Designing a minibinder against PTS glucose transporter subunit IIA

How can a small protein cover a greasy patch while satisfying the polar groups around it? On PTS glucose transporter subunit IIA from Bacillota, the site mixes valines, leucines and phenylalanines with histidines, charged side chains and exposed backbone. Our 83-residue minibinder meets it with two helices.

Target sequence: MFQFMKKKIELFTPAKCQVIPIHEVEDAVFSQKVVGDGCAILPYEDMICSPVNGEVTLVFRTNHAIGIKSVEGIELLIHIGIDTVELKGEGFENQVKLGDQVKVGTPLSKIDRAFIKEQGKSLQTPIVITNDYHVVQVEKGEKNVGALMMKVVKN

Starting binder: DEEEEEREAVSLRMIFVLAFRIISYVNKNEDKGEPDIQLLKSAINFMEELLEAIEESGDDEAAKYLKDIIDGANEYLEEVEKR

Predicted starting complex, target first:
């Protein structure tokens, strides 16, 4: 009952992409929600942007994953591609650093999708919640950048 | 400086939340007596990603802690693959 009274917080696509349910991700730690609730995207363009207004809280040195805390308090991990840590930063051009303030649409990483594919890596990009929020709605399918991707509520 | 320390603390918290979720899930599967080898391998791989991030931050104590967890997970994987 009180679940339906909670404010639904909207998160937006980080690129022109296909939005897919998290269970379709080709990596068990993501697809089984071991690391968190969320969804994923398959990007159709090389610029990956912020899905929220907030602050950058984590940037992996290999630049394939970025953490953001939204102004609403949602903590997200954006993991660009599957097994892309193995590329050692090749194919990733970081656009932000730890502590940067971002808005929906702020560039986070410019990726070389052709190179990543040539290296045999999936471009599926999980977007997972690392704190006390969960997904109540995923907007599956083809989307432009900055479109509604999913809605979350506090636990 | 306080802002840098606060940002490092947030980064570390996120990493350990992810690690604890992985450990909790692995423990639940072990309790069922039904090890999912592919999930365990995926989990170990992801924890190795998290370890690399901690090592880059220079937090040797956090890195040691996560490394011990990964070592335990690898020992469990080795035991399960022998069955």
């Amino acid at each position: 009952m009180f679940q339906f009274m909670k404010k639904k917080i909207e998160l937006f696509t980080p690129a022109k992409c296909q939005v897919i349910p998290i269970h379709e991700v080709e990596d068990a730690v993501f697809s089984q929600k071991v690391v968190g609730d969320g969804c994923a995207i398959l990007p159709y363009e090389d610029m990956i942007c912020s899905p929220v207004n907030g602050e950058v809280t984590l940037v992996f040195r290999t630049n394939h994953a970025i953490g953001i805390k939204s102004v609403e308090g949602i903590e997200l991990l954006i993991h660009i591609g599957i097994d892309t840590v193995e590329l050692k930063g090749e194919g990733f051009e970081n656009q932000v650093k730890l502590g940067d303030q971002v808005k929906v649409g702020t560039p986070l990483s410019k990726i070389d999708r052709a190179f990543i594919k040539e290296q045999g890596k999936s471009l599926q990009t999980p977007i997972v919640i690392t704190n006390d929020y969960h997904v109540v709605q995923v907007e599956k399918g083809e989307k432009n950048v900055g479109a509604l991707m999913m809605k979350v509520v506090k636990n | 400086d306080e802002e840098e320390e606060e940002r490092e603390a947030v980064s570390l918290r996120m990493i350990f939340v992810l690690a604890f979720r992985i450990i909790s899930y692995v423990n639940k599967n072990e309790d069922k007596g039904e090890p999912d080898i592919q999930l365990l391998k995926s989990a170990i791989n992801f924890m190795e990603e998290l370890l690399e991030a901690i090592e880059e931050s220079g937090d040797d104590e956090a890195a040691k802690y996560l490394k011990d967890i990964i070592d335990g997970a690898n020992e469990y994987l080795e035991e399960v693959e022998k069955r």

Every structure and verdict here comes from a computer model, and none from an experiment. Each mutant is built on, and compared with, the baseline, meaning the best design so far. Mutations are always in the binder.

1. What happens with Arg13 to Tyr in helix 1 and Ser42 to Ile in helix 2? Prediction: a far poorer binder, with no reliable placement on the target. In the baseline, Arg13 forms a salt bridge with target Glu75, while Ser42 hydrogen-bonds to target Asp27 and the backbone of Val29. Tyrosine lacks the charge, and isoleucine puts branched bulk where a small hydroxyl sat. Either could be responsible.

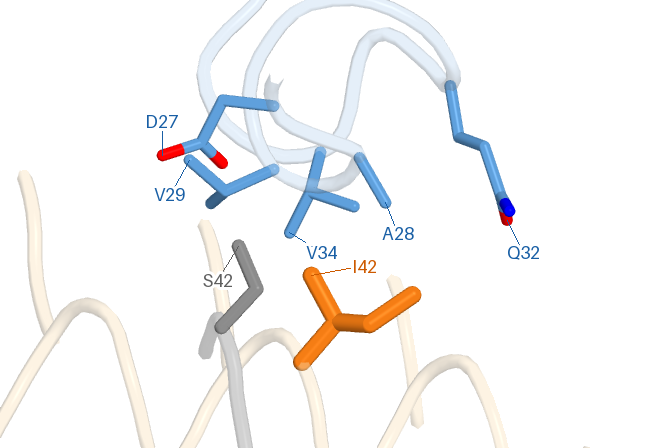
Ser42 to Ile near target Asp27 and Val29, with the old side chain gray, the new one orange and target residues blue. Dashes in these pictures mark polar contacts in a single prediction; the text goes by what most predictions agree on, which may be fewer bonds.

2. How about Arg7 to Lys, Met14 to Tyr and Leu18 to Val, all in helix 1? Prediction: this is a much poorer binder, and its position is uncertain. Lysine keeps the charge that paired with target Glu55. However, a rigid ring may not fit where flexible Met14 lay against target Leu58 and Gly67, and valine may fall short of target Val35 and Thr130.

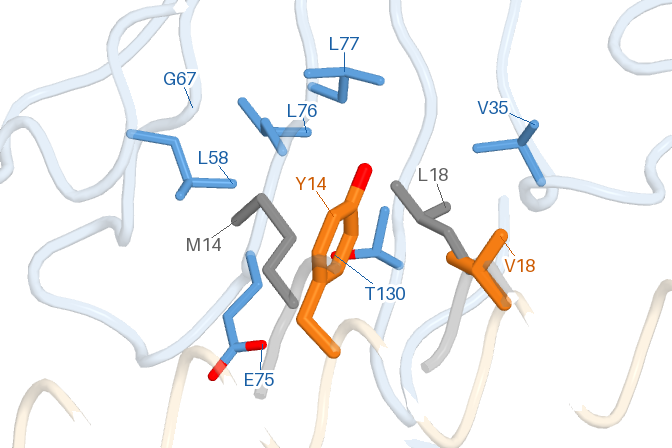
Met14 to Tyr and Leu18 to Val beside target Val35, Leu58, Gly67 and Thr130.

3. What follows from Arg21 to Ile in helix 1 and Glu52 to Gln in helix 2? Prediction: a poorer binder. Arg21 donates hydrogen bonds to the backbone of target Val35, Ile129 and Thr130, whereas isoleucine has no side-chain donor and only grazes target Val34. Position 52 stays marginal, so losing the arginine is the likelier cause.

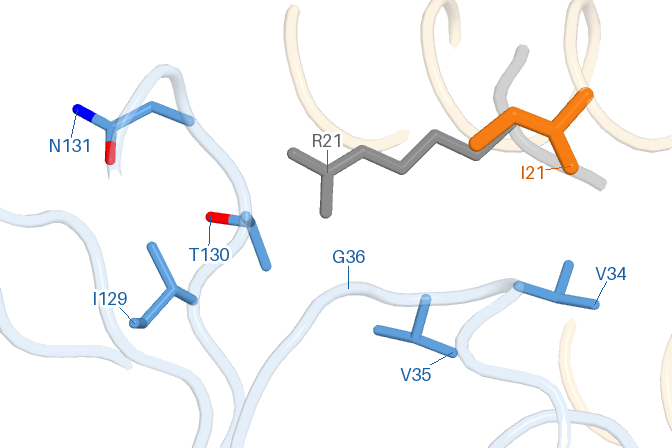
Arg21 to Ile near target Val34, Val35, Ile129 and Thr130.

4. Suppose we combine Arg7 to Ile with Ser42 to Asn, Leu50 to Gln and Glu56 to Asp in helix 2? Prediction: the mutant is a far poorer binder, with no dependable binding mode. Isoleucine cannot form the salt bridge to target Glu55, asparagine may crowd target Asp27, and aspartate has less reach toward target Arg61. Leu50 only brushed target Phe60. We cannot separate these effects.

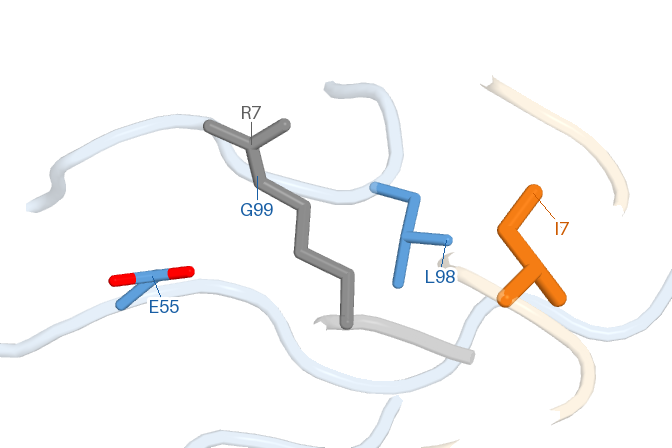
Arg7 to Ile near target Glu55 and Leu98, with the mutant laid onto the baseline pose.

5. What about Val10 to Lys, Val17 to Ile and Leu18 to Thr in helix 1, plus Glu49 to Gln in helix 2? Prediction: again a much poorer binder that the model cannot place confidently. Glu49 hydrogen-bonds to target His64 and His79, a job that may suit a carboxylate better than an amide. Yet the mutant also makes positions 10 and 18 polar where they rested on target Thr57 and Val35.

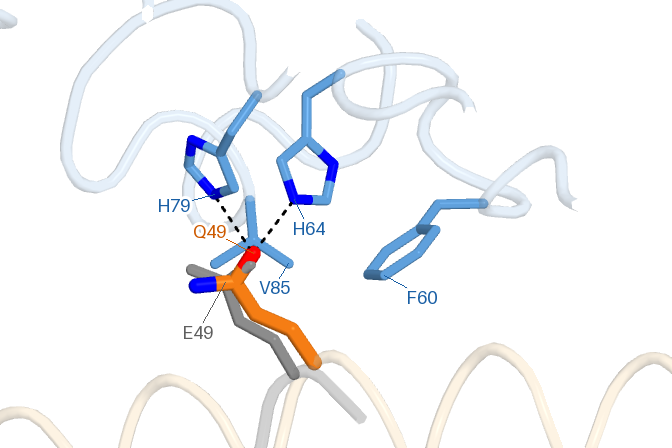
Glu49 to Gln beside target His64 and His79.

6. How does the binder take Leu18 to Met, Tyr25 to Leu in helix 1, and Glu52 to Arg? Prediction: binding is about unchanged, so the baseline stays. Methionine covers target Val35 and Thr130 as leucine did. Leu25 keeps contact with target Val34 but drops the hydrogen bond to Gln32, which therefore seems dispensable. Arg52 finds no lasting partner.

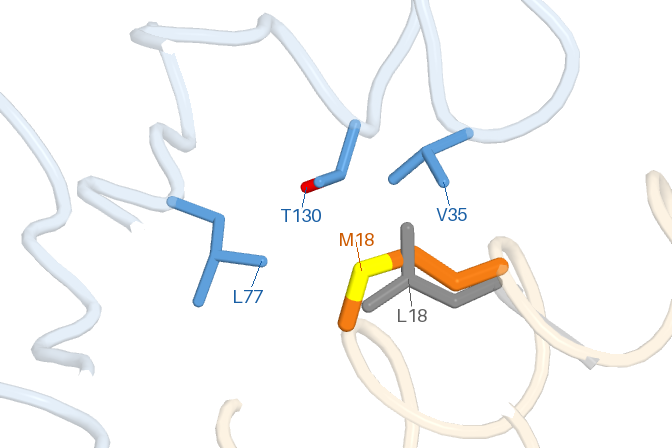
Leu18 to Met near target Val35 and Thr130.

7. And Leu18 to His and Arg21 to Glu, with Leu39 to Ile and Ser42 to Ala in helix 2? Prediction: a far poorer binder, lacking a trustworthy pose. Glutamate cannot donate Arg21's hydrogen bonds to the target backbone, and histidine brings polarity up to target Val35. The other mutations remove the hydroxyl beside target Asp27 and reshape the side chain against Ala28 and Val29, so the blame is unresolved.

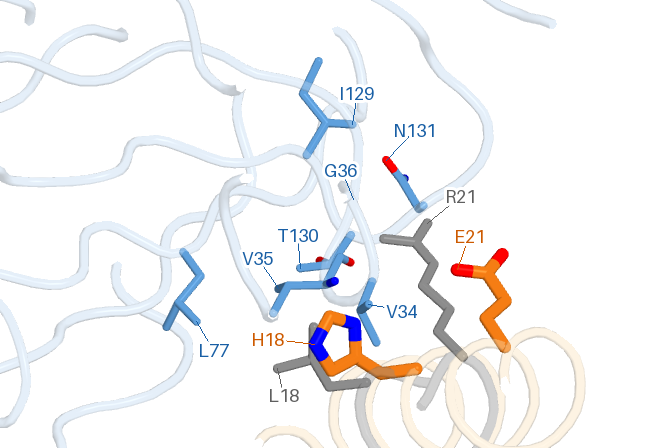
Arg21 to Glu and Leu18 to His near target Val35, Ile129 and Thr130.

8. What do Arg21 to Glu, Asp36 to Glu in the loop, and Phe46 to Asp and Glu56 to Met in helix 2 do together? Prediction: they give a poorer binder, docked differently. Glu21 now meets target His64 and His79, Glu36 pairs with target Lys88, and Asp46 with target Arg61, which Met56 has left. The new salt bridges apparently do not repay losses such as Phe46's ring against target Val29, Phe30, Val35 and Leu77.

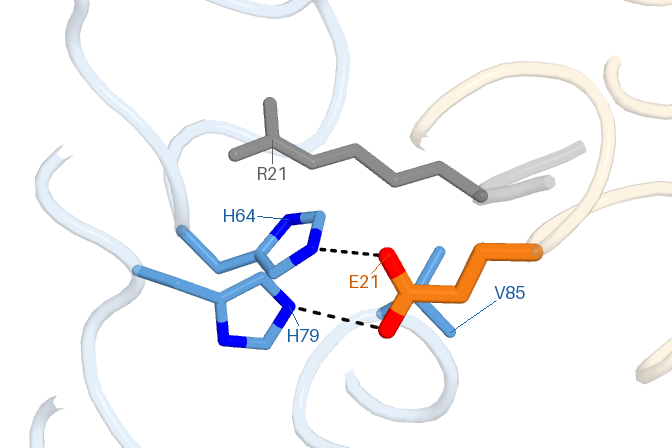
Arg21 to Glu near target His64, His79 and Val85, with the old binder laid onto the new pose.

9. What comes of Ile15 to Leu in helix 1 and Glu49 to Arg? Prediction: a much poorer binder with no settled position. Ile15 lies against target Leu58, and its replacement is conservative. The stronger suspect is Arg49, which puts a long cation where an acid engaged target His64 and His79.

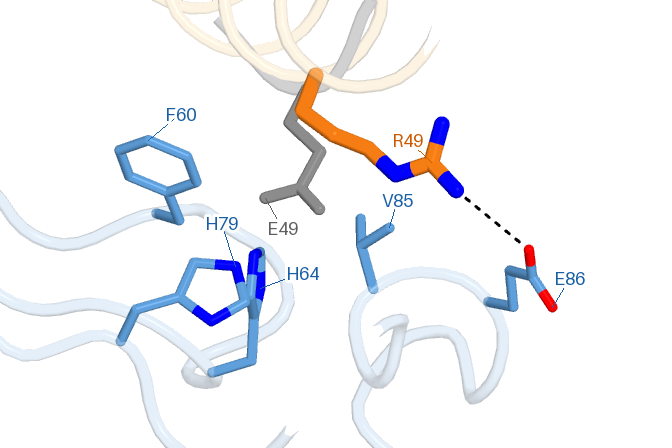
Glu49 to Arg beside target His64, His79 and Val85.

10. Where do Arg7 to Leu and, in helix 2, Glu52 to Asp, Ala53 to Thr and Glu56 to Trp take us? Prediction: to a better binder, and all four are carried forward. Leu7 gives up the salt bridge to target Glu55 but still touches Leu98. Asp52 takes over from Glu56 in pairing with target Arg61, against which Trp56 now lies. Thr53 meets target Phe60 and hydrogen-bonds to the Arg61 backbone. This fuller enclosure of the arginine plausibly explains the gain.

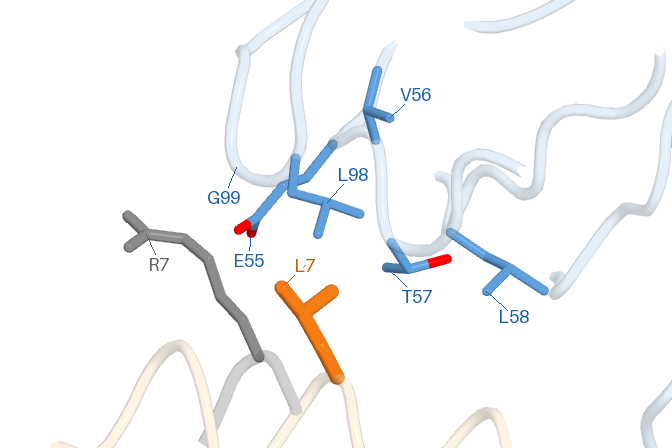
Arg7 to Leu near target Glu55, Leu98 and Gly99.

11. What about Glu6 to Ser, just before helix 1, and Asn45 to Ser in helix 2? Prediction: the mutant is a better binder and becomes the baseline. Neither old residue held the target steadily, and of the serines only Ser45 even brushes it, at Asp83, so direct contacts explain little. Elsewhere, Leu18 and Ile22 gain contact with target Val35 and Tyr25 with target Gln32, suggesting a subtle reseating.

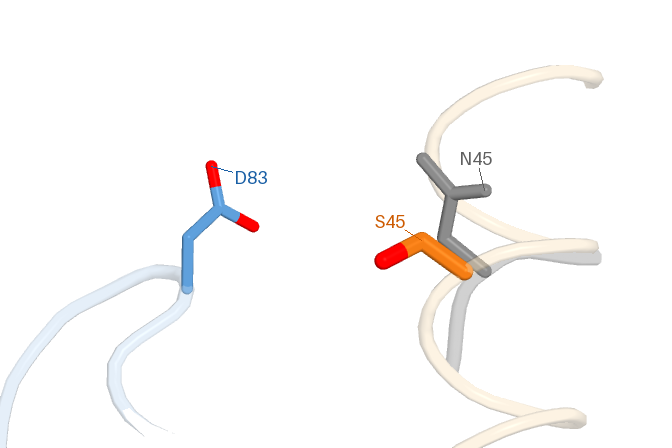
Asn45 to Ser near target Asp83.

12. How do Arg21 to Ala and, in helix 2, Gln38 to Pro and Ser42 to Gly fare? Prediction: they make a far poorer binder. Ala21 loses the hydrogen bonds to the target backbone, Gly42 loses those to target Asp27 and Val29, and Phe46 slips off target Val29. Proline and glycine may also weaken the helix.

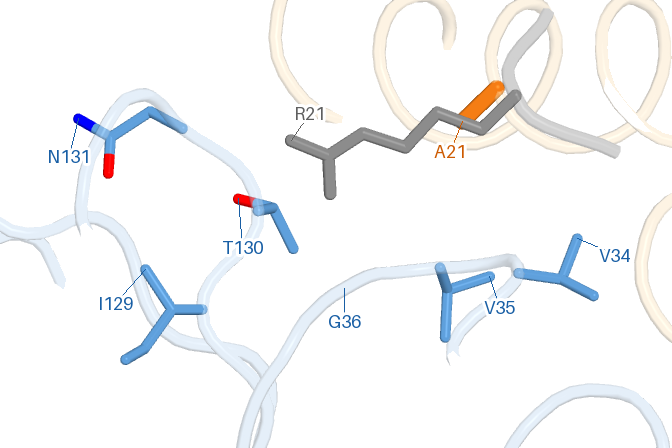
Arg21 to Ala near target Val35, Ile129 and Thr130.

13. What if we make Val10 to Ile, Arg21 to Val and Trp56 to Val? Prediction: a far poorer binder results. Val56 still meets target Arg61, but Ile10 loses target Thr57, Val21 merely skims target Val34, and Arg13 parts from target Glu75. As with isoleucine and alanine, a hydrocarbon at position 21 cannot hydrogen-bond to the target backbone, which probably contributes.

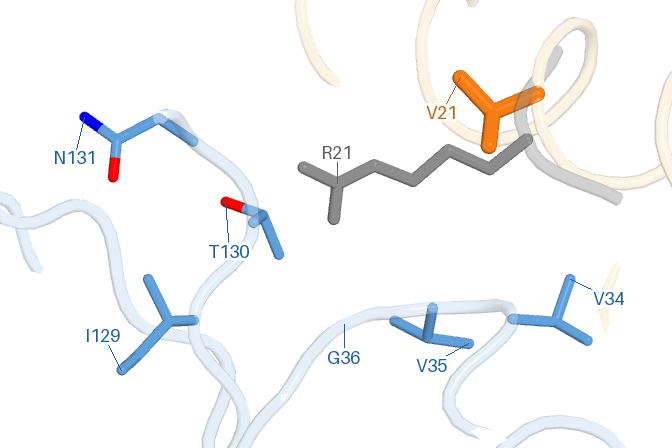
Arg21 to Val near target Val34, Val35 and Thr130.

14. What is the effect of Tyr25 to Asn with Ser42 to Ala? Prediction: this pair is a poorer binder. Asn25 trades a hydrogen bond to target Gln32 for one to the target Val34 backbone, while Ala42 loses serine's bonds to target Asp27 and Val29. Leu18 also leaves target Val35, and Glu49 packs less against target His79, so the cost may be spread across the interface.

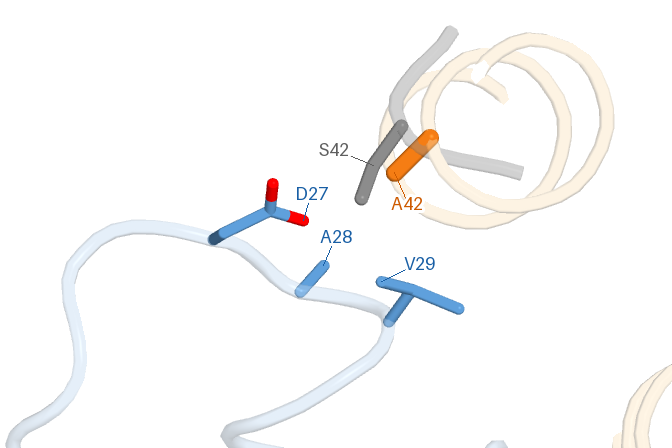
Ser42 to Ala beside target Asp27, Ala28 and Val29.

15. What is the effect of Met14 to Arg, Leu18 to Ile and Tyr25 to Asn? Prediction: a better binder, and the baseline adopts all three. Where methionine only packed, Arg14 hydrogen-bonds to target Thr57, Thr130 and the backbone of Ile68 and Leu76, and takes over Arg13's salt bridge to target Glu75. Ile18 keeps target Thr130 but not Val35, and Asn25 again bonds to the target Val34 backbone. Arginine's reach and donors probably drive the gain, though it is not tested alone.

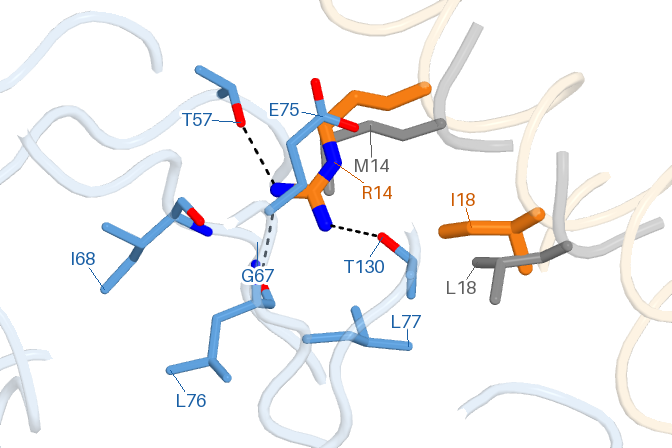
Met14 to Arg and Leu18 to Ile near target Thr57, Glu75 and Thr130.

16. What happens with Asn29 to Ile in helix 1 and Ser42 to Ala? Prediction: neither a better nor a poorer binder, and the baseline stands. Ile29 loses a hydrogen bond to target Gln32. Ala42 loses its hydrogen bonds too but still rests on target Val29, while Val26 gains contact with target Val34. The serine hydroxyl thus looks optional here, so its loss may not fully explain mutant 14.

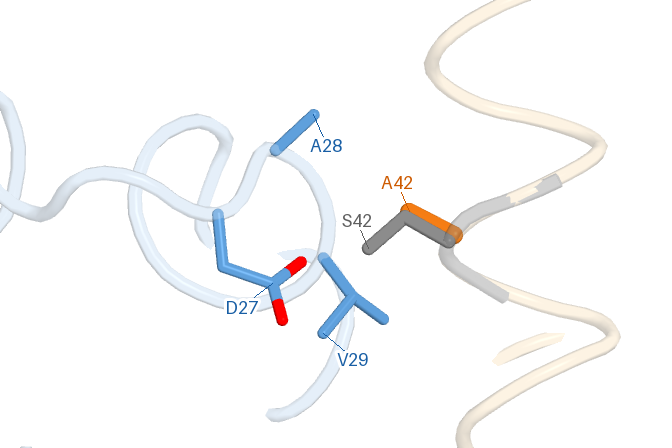
Ser42 to Ala with target Asp27, Ala28 and Val29.

17. How about Ser11 to Glu, Ile18 to Met and Val26 to Leu, all in helix 1? Prediction: an essentially equal binder, which is not adopted. Glu11 adds contact with target Leu58 and a hydrogen bond to the Val59 backbone, and Met18 reaches target Val35. Leu26 loses a faint touch on target Val34. Extra contacts need not improve predicted binding.

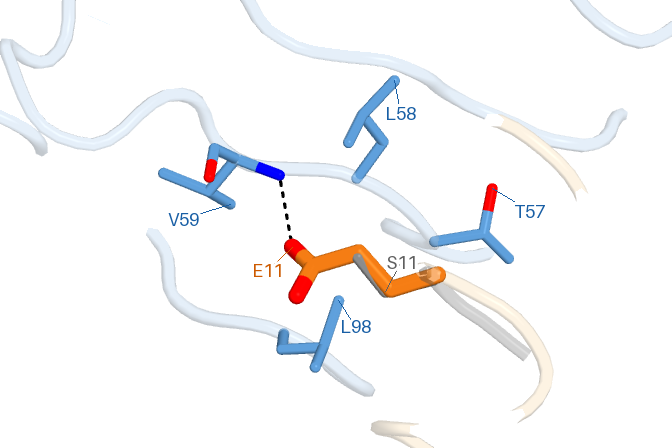
Ser11 to Glu near target Leu58, Val59 and Leu98.

18. What do Arg21 to Glu, Phe46 to Glu and Glu49 to Val yield? Prediction: a far poorer binder with no credible docking. The mutant removes the donor to the target Val35 backbone, puts a charge where a ring met target Val29, Phe30, Phe60 and Leu77, and takes the acid away from target His64 and His79. Any of these could be costly.

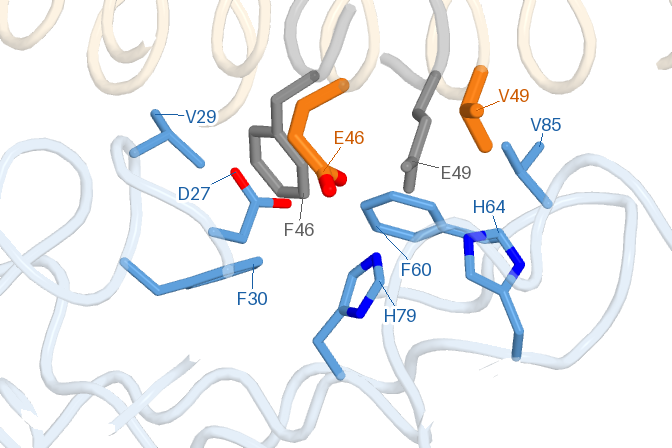
Phe46 to Glu and Glu49 to Val near target Phe30, Phe60, His64 and His79, with the mutant laid onto the baseline pose.

The best design is mutant 15, which also carries the mutations of mutants 10 and 11. It is a far better predicted binder than the start, with a confidently modelled interface.

Final binder: DEEEESLEAVSLRRIFVIAFRIISNVNKNEDKGEPDIQLLKSAISFMEELLDTIEWSGDDEAAKYLKDIIDGANEYLEEVEKR

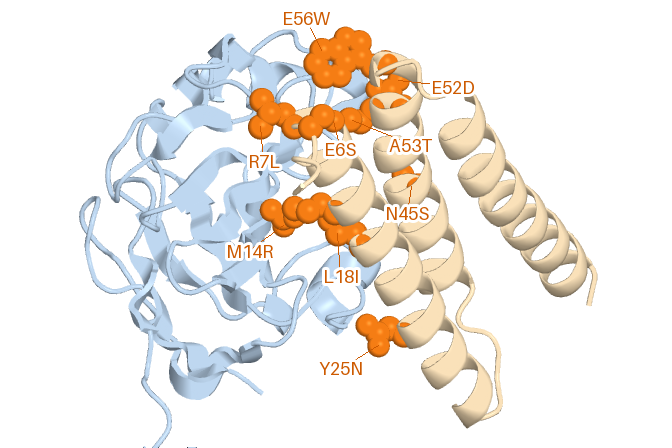
The final complex, with the target pale blue, the binder pale orange and side chains that differ from the start as orange spheres.

So what does this target want? In helix 1, the predictions favor long hydrogen-bond donors: Arg14 for target Glu75 and its polar neighbors, and Arg21 for the backbone at target Val35. Between them, position 18 accepts leucine, isoleucine or methionine. In helix 2, they favor the Phe46 ring on the target's hydrophobic patch, Glu49 at target His64 and His79, and Asp52, Thr53 and Trp56 around target Phe60 and Arg61. Position 42 seems best kept small, as serine or sometimes alanine.

The predictions argue against replacing Arg21 or Glu49, putting an acid at position 46, adding bulk at 42 or making 18 polar. Since every mutant combines mutations, each of these preferences is an inference from patterns across designs.